# Editing a minibinder against glycine cleavage system protein H

The target is glycine cleavage system protein H from Chitinophagaceae.

Target sequence: MSLNTITAQRYFTQEHDWIDFKGAVADVGVGKFKLTGFKAIDKIVFADISGYIEAGQLIASVYYKDYQIDLNMPVAGKIAELNGLLVNGEMNRLLPDGACWLVRIIPAKPYDRNGLVPPKEYGMNGKNKHAKS

Starting binder: SEEKELKKIEKEIKKLEKEILKKATPKQRKEFEKLQKEFDEETKGDKYTKYAASLYRQMLENFIKIVLN

Co-folded model of the target and the binder:
């Protein structure tokens, strides 16, 4: 019924990207506001890495003209799947809002959530002048 | 300290906002105001003030770099 609650379950990284924990796997994507100004997606390059991947390692890059946004591994784990639609060239699915995941991962157990920003409902009490200007 | 870092970010934000308002066409200014509203709605209630400020700064930098050139 309500589309307004779909993105409320996402955790965010310090690089302003998101992870959505789906149980044994998690979907990973770029932050909406990092795509500010992108009118199209010219190319997505997925890093050629496998096995155990540390948090912070580069896993994908998104390009528009000469501009580049990097997506880093949000928590330690393994890559389970690249988004087949993006791999097959439907790259504009990232627009307008970065809602489409790029990489599906299997988080390591245990994984450290200490560096993640919790979903929006946990931050409802914050007052940030710059967020409101 | 964390407080000094936040104040540094806030000072930089004011500089970036001035640059946008100075350079933006009327159409680009409308676009910027819409983006500010979306940001405010998406970050409302966020208790991670430094996080929100850092994200807003990045958004302004991208607006200048990509939209305004």
């Amino acid at each position: 019924m309500s589309l307004n609650t779909i993105t409320a379950q996402r955790y965010f990284t310090q690089e302003h990207d998101w992870i959505d924990f789906k149980g044994a796997v998690a979907d990973v994507g770029v932050g909406k506001f990092k795509l500010t100004g992108f009118k199209a997606i010219d190319k997505i390059v997925f890093a050629d890495i496998s096995g155990y991947i540390e948090a912070g390692q580069l896993i994908a890059s998104v390009y528009y003209k000469d501009y580049q946004i990097d997506l880093n591994m949000p928590v330690a784990g393994k890559i389970a799947e690249l988004n087949g639609l993006l791999v097959n060239g439907e790259m504009n699915r990232l627009l307008p809002d970065g809602a489409c995941w790029l990489v599906r991962i299997i988080p390591a157990k245990p994984y450290d959530r200490n560096g993640l920003v919790p979903p929006k409902e946990y931050g409802m009490n914050g007052k940030n002048k710059h967020a409101k200007s | 300290s964390e407080e000094k870092e936040l104040k540094k970010i806030e000072k930089e934000i004011k500089k970036l906002e001035k640059e946008i308002l100075k350079k933006a066409t009327p159409k680009q200014r409308k676009e910027f105001e819409k983006l500010q509203k979306e940001f405010d709605e998406e970050t409302k209630g966020d208790k991670y003030t430094k996080y929100a400020a850092s994200l807003y700064r990045q958004m302004l930098e991208n607006f200048i770099k990509i939209v305004l050139n």

All structures and binding effects here are evaluated by computer rather than measured.

## Trial 1

What happens with G45I+M59F, which enlarges one residue in a binder loop and another on helix 3?

Prediction: The pair is strongly deleterious, and the starting design remains the incumbent. G45 has no steady target contact, while M59 rests against target F33 and T36. The variant cannot be placed reliably, so its contacts are unknown. The loop may need glycine's flexibility, or a rigid ring may fit poorly where methionine bends.

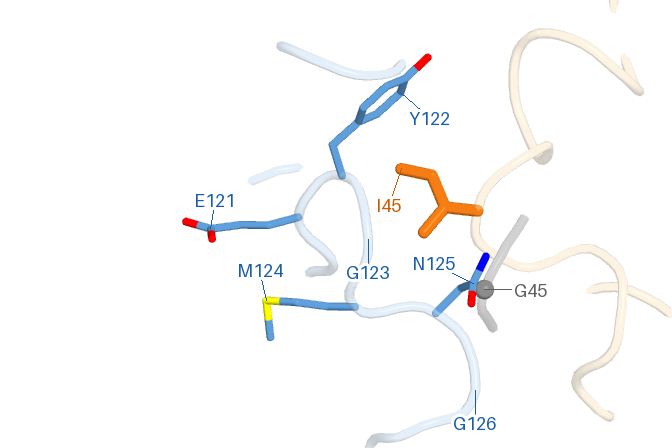
G45I beside target E121 through G126, with the old side chain gray, the new one orange and target residues blue. Here and below, any dashes link polar atoms that lie close in one sampled model; the discussion ignores those that don't recur across predictions.

## Trial 2

How do two charge reversals fare, E38K+K47E, on helix 2 and the following loop?

Prediction: The variant comes out behind and is dropped. E38 lies against target F33, whereas K38 forms a salt bridge with target D97 but sits near the positive target K32. Position 47 has no steady contact either way. The pose shifts, bringing binder D46 to target K120 and binder Q58 to target K34. Repulsion from K32 may outweigh these gains.

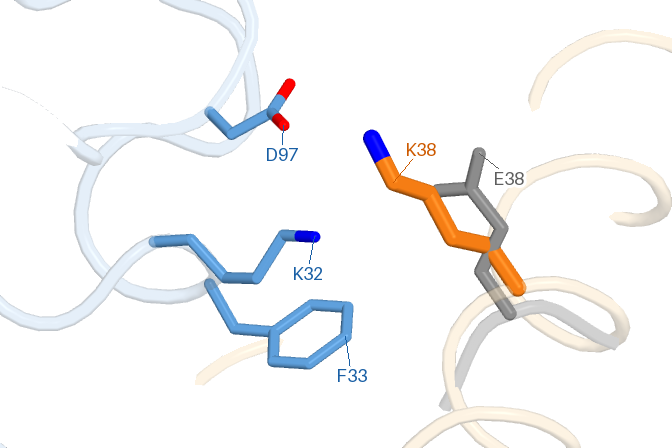
E38K with target K32, F33 and D97.

## Trial 3

What does S54D do by putting a carboxylate on helix 3?

Prediction: It is expected to enhance affinity, and the variant becomes the incumbent. Serine and aspartate both hydrogen-bond to target H16, and the pose shifts. A charged acceptor plausibly makes a better partner for histidine than a neutral hydroxyl does.

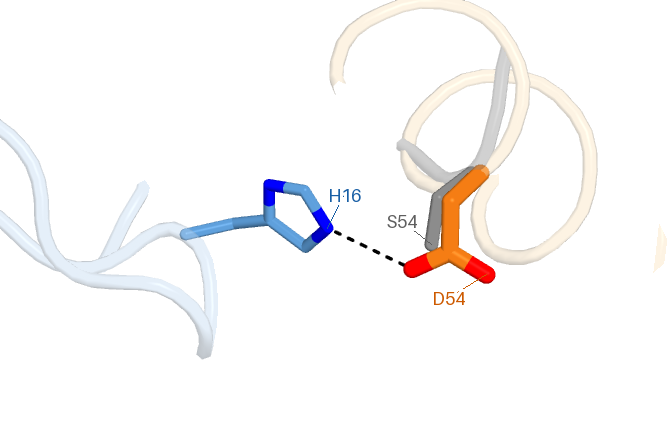
S54D next to target H16.

## Trial 4

Suppose the loop loses an aspartate and helix 3 gains one: where does D46G+A52D land?

Prediction: It comes out ahead, and both edits are carried forward. D46 leans on target Y122, while G46 only grazes target E121. A52 has no steady contact, but D52 forms a salt bridge with target K120. As the pose shifts, binder Q36, F39 and D40 meet A131, H130 and N128, respectively, in the target's C-terminal tail. The new charge pair, a more flexible loop or both could be responsible.

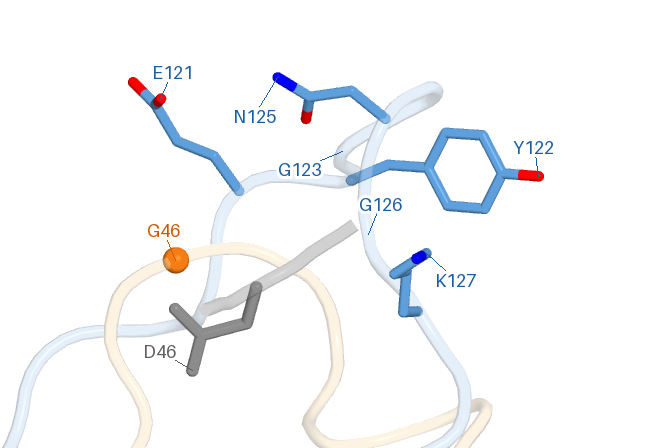
D46G with target E121, Y122, G123, N125, G126 and K127.

## Trial 5

Does E17S+V67T, placing small hydroxyl side chains on helices 1 and 3, change anything?

Prediction: The pair is neutral, so the incumbent stays. S17 loses the glancing contact of E17 with target H130, and T67 brushes target G37 just as valine does. Both positions seem peripheral.

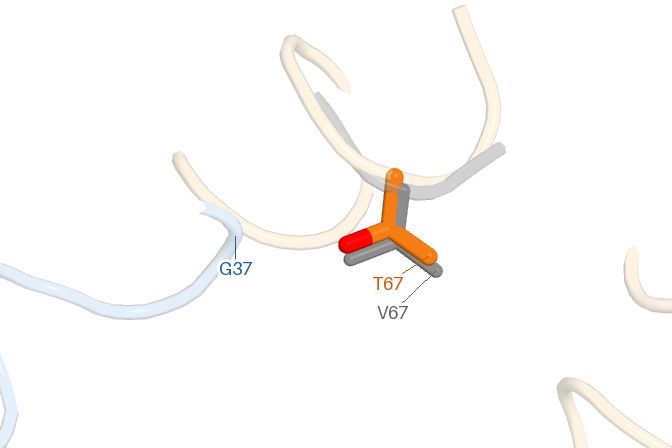
V67T near target G37.

## Trial 6

What about F39Y+Y51S, adding a hydroxyl on helix 2 and removing a ring from helix 3?

Prediction: This is expected to reduce affinity and is not kept. Y39 retains the contacts of F39 with target F33 and H130. Binder Y51 lies against target Q14, H16 and V117 and hydrogen-bonds to H16 and the target's T13 backbone; S51 offers only a backbone hydrogen bond to H16. The missing ring is the likelier cause, though neither edit is tested alone.

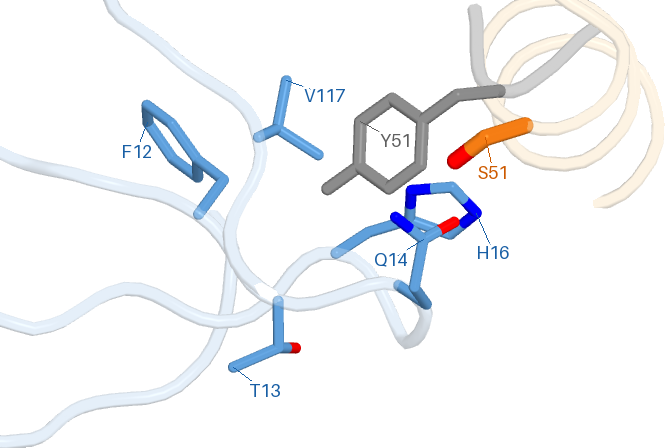
Y51S with target F12, T13, Q14, H16 and V117.

## Trial 7

How does helix 3 respond to a longer acid and an imidazole, D52E+M59H?

Prediction: The variant falls far behind the incumbent. D52 pairs with target K120 and M59 nestles against target F33 and T36, but the variant has no dependable pose to compare. Polar histidine may suit that greasy patch poorly, or glutamate may misplace the charge. Both M59 replacements accompany large predicted losses, which casts suspicion on that position without isolating it.

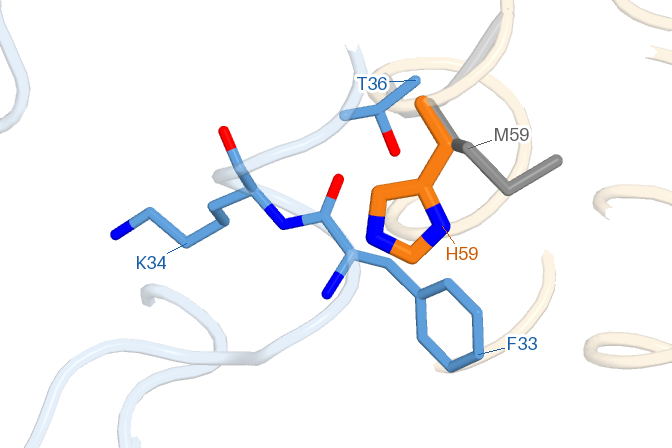
M59H laid onto the earlier design's pose, with target F33, K34 and T36.

## Trial 8

What follows from E42D, which shortens an acid on helix 2?

Prediction: Affinity is expected to stay about the same, and E42 is retained. Aspartate gives up packing against target K32 but keeps the salt bridge to it and the contact with target F33. Charge appears to matter more than length here.

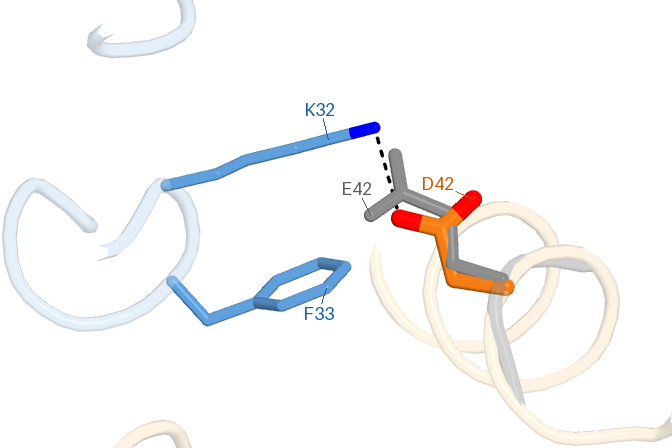
E42D beside target K32 and F33.

## Trial 9

Where does K23R+Q58V, on helices 1 and 3, leave the design?

Prediction: The pair is beneficial and joins the incumbent. Position 23 has no steady target contact, and position 58 only skims target H16 and K34, before and after. Elsewhere, binder D54 gains packing against H16. Valine might let this stretch of helix settle closer, but the edited residues' own contacts do not explain the gain.

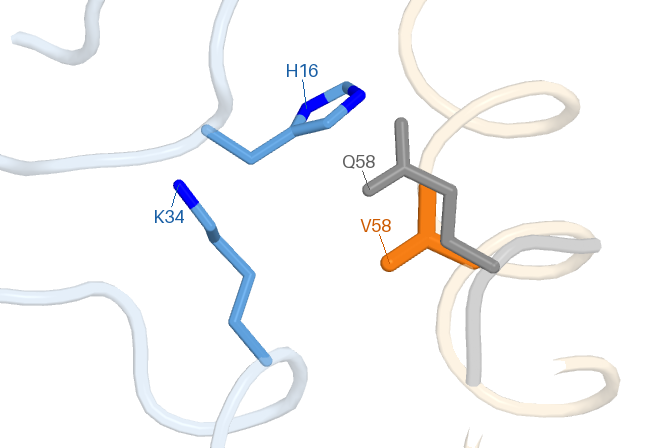
Q58V with target H16 and K34.

## Trial 10

What is the effect of K7R, exchanging one positive side chain for another on helix 1?

Prediction: It comes out level with the incumbent and is not adopted. Neither residue steadily touches the target, and the charge is preserved, so the interface presumably notices little.

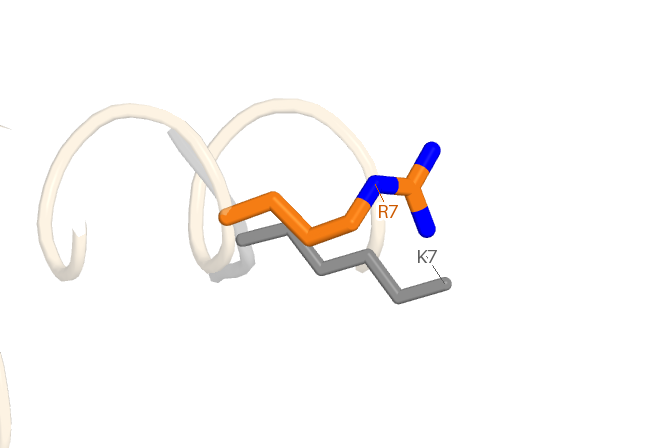
K7R, with no target residue close enough to draw.

## Trial 11

What if helix 2 takes a leucine and a larger ring, Q36L+F39W?

Prediction: The combination is deleterious and is set aside. Q36 touches target H130 and A131 and hydrogen-bonds to the H130 backbone; L36 makes no steady contact. W39 keeps target F33 but loses H130. In the shifted pose, binder L35 reaches target T36, while binder E10 loses its salt bridge to target K129 and binder D40 loses contacts at target N128 and K129. Either edit could disturb how helix 2 sits.

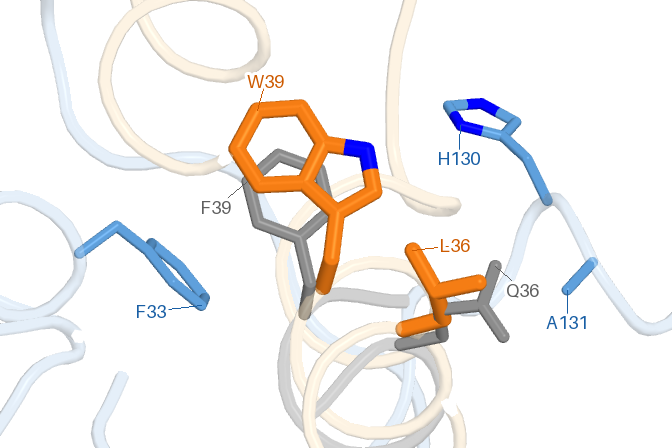
Q36L+F39W with target F33, H130 and A131.

## Trial 12

How do two glutamates on helix 3, D54E+N62E, compare with the incumbent?

Prediction: They come out behind, and neither is kept. D54 packs against and hydrogen-bonds to target H16, which E54 hardly contacts. E62 still touches target T36 but lacks asparagine's hydrogen bond to the target's K34 backbone. Binder Q36 also loses its bond to target H130. Glutamate may be too long at 54, and at 62 it cannot donate a hydrogen bond as an amide can.

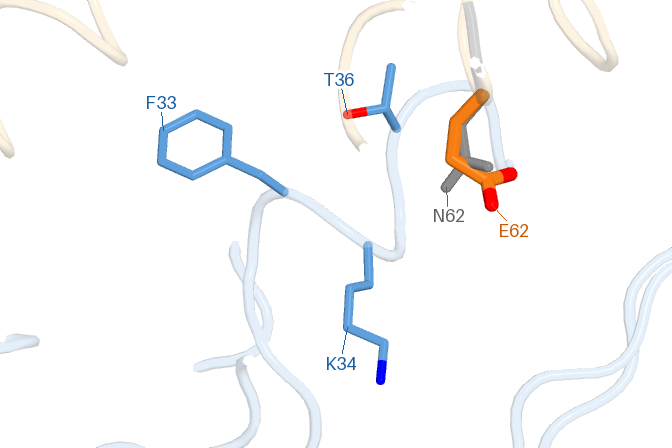
N62E with target F33, K34 and T36.

## Trial 13

What comes of D40Q+F63I, removing a charge from helix 2 and a ring from helix 3?

Prediction: The result is neutral, leaving the incumbent in place. Q40 abandons aspartate's network of packing and hydrogen bonds along target N128 through A131, and binder E10 and Q36 lose tail contacts too. I63 only grazes target T36, where F63 packs. Meanwhile, binder L35 and V58 gain packing with target T36 and K34, respectively, and binder N62 bonds to the T36 backbone. These gains may compensate, or the tail contacts may be worth little.

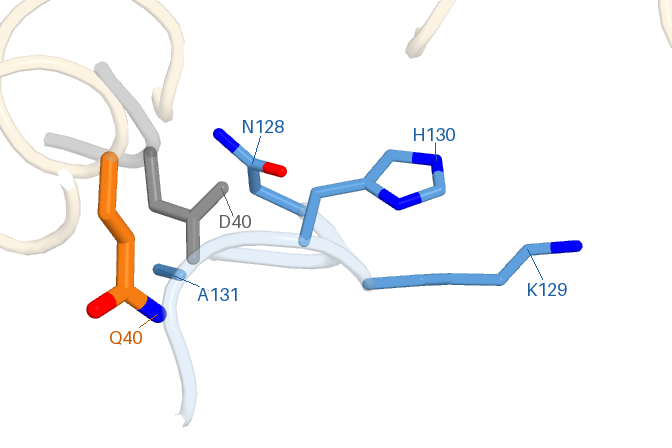
D40Q with target N128, K129, H130 and A131.

## Trial 14

How does F39W+G45A behave, pairing tryptophan on helix 2 with an added methyl in the loop?

Prediction: It is expected to reduce affinity sharply and is discarded. W39 again keeps target F33 and loses H130, and binder E10 and Q36 lose tail contacts. G45 lightly touches target K120 and E121, whereas A45 presses on target Y122. The loss exceeds that of trial 11, which shares F39W. Together with trial 1, this suggests that the loop needs a conformation favoring glycine, although G45 is never edited alone.

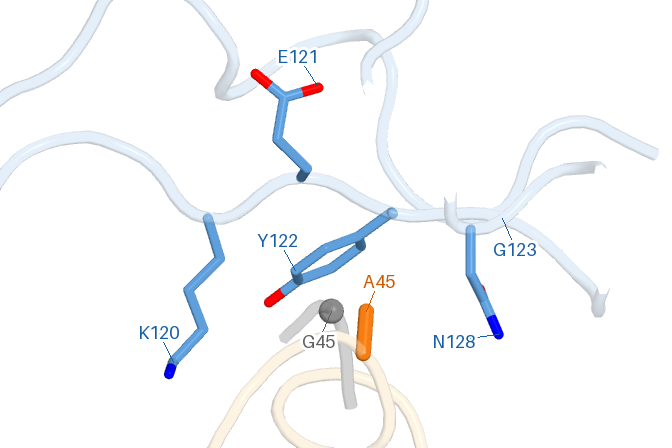
G45A with target K120, E121, Y122, G123 and N128.

## Trial 15

What happens when E61Q turns an acid on helix 3 into an amide?

Prediction: No real change in affinity is expected, and the incumbent stands. Neither residue has a steady target partner. Binder Q36 loses its hydrogen bond to the target's H130 backbone, suggesting that this bond is dispensable.

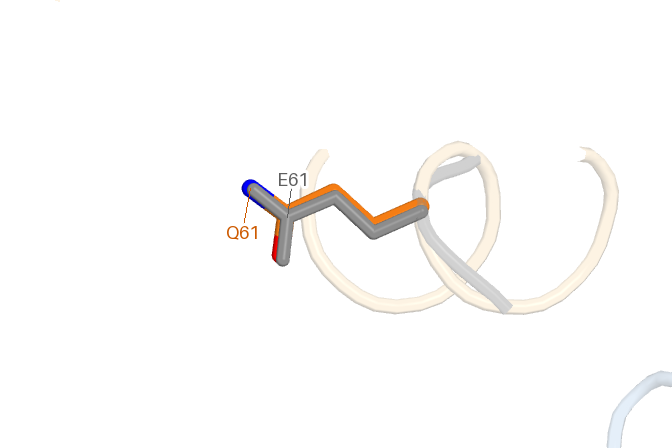
E61Q, with no target residue near enough to show.

## Trial 16

What results from replacing tyrosines in the loop and on helix 3, Y48Q+Y51L?

Prediction: The variant comes out far behind and is not kept. Y48 lies against target K129 and H130 and hydrogen-bonds to H130, while Q48 merely brushes target N128. L51 preserves packing with target Q14, H16 and V117 but loses the hydrogen bonds to target T13 and H16. Binder E10 and Q36 also lose tail contacts. Tyrosine's combination of ring and hydroxyl probably matters at one or both positions.

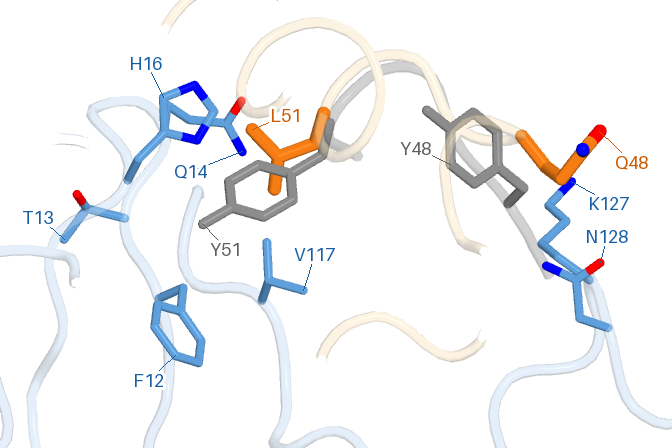
Y48Q+Y51L with target F12, T13, Q14, H16, V117, K127 and N128.

## The final design and what the target wants

The best design is the incumbent from trial 9, carrying K23R+D46G+A52D+S54D+Q58V. It comes out far ahead of the start in the prediction, with a confidently modelled interface.

Final binder: SEEKELKKIEKEIKKLEKEILKRATPKQRKEFEKLQKEFDEETKGGKYTKYDADLYRVMLENFIKIVLN

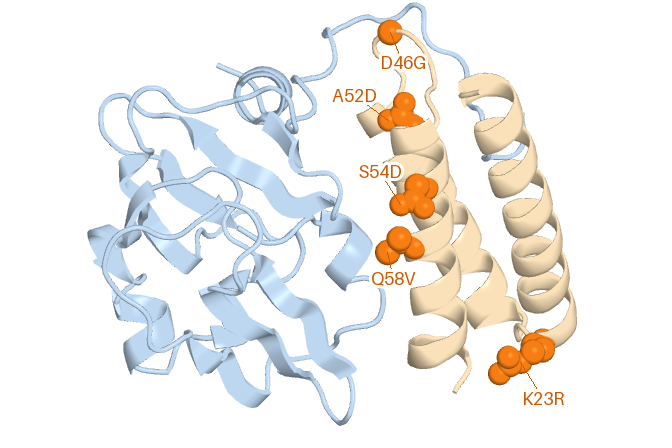
The whole final complex, with the target pale blue, the binder pale orange and side chains that differ from the start as orange spheres.

The predictions favor a hydrophobic center, with binder F39, L55, M59 and F63 covering the target's F33 and T36 patch, and binder I66 against target G37, F38, Y64 and Y67. Around target H16 they favor tyrosine at binder position 51 and a short acid at 54, where S54D is the only gain traced to a single edit. Acids at binder 38 and 42 complement target K32, aspartate at 52 meets target K120, and asparagine at 62 bonds to the target's backbone. Binder Y48 lies along the target's tail, although the tail contacts of binder E10, Q36 and D40 appear exchangeable.

The predictions disfavor variants with rings at binder position 59, larger rings at 39, a positive charge at 38, glutamates at 54 and 62, or replacements for G45, Y48 and Y51. Each of these cautions rests on paired edits, so the share of any one residue remains an inference.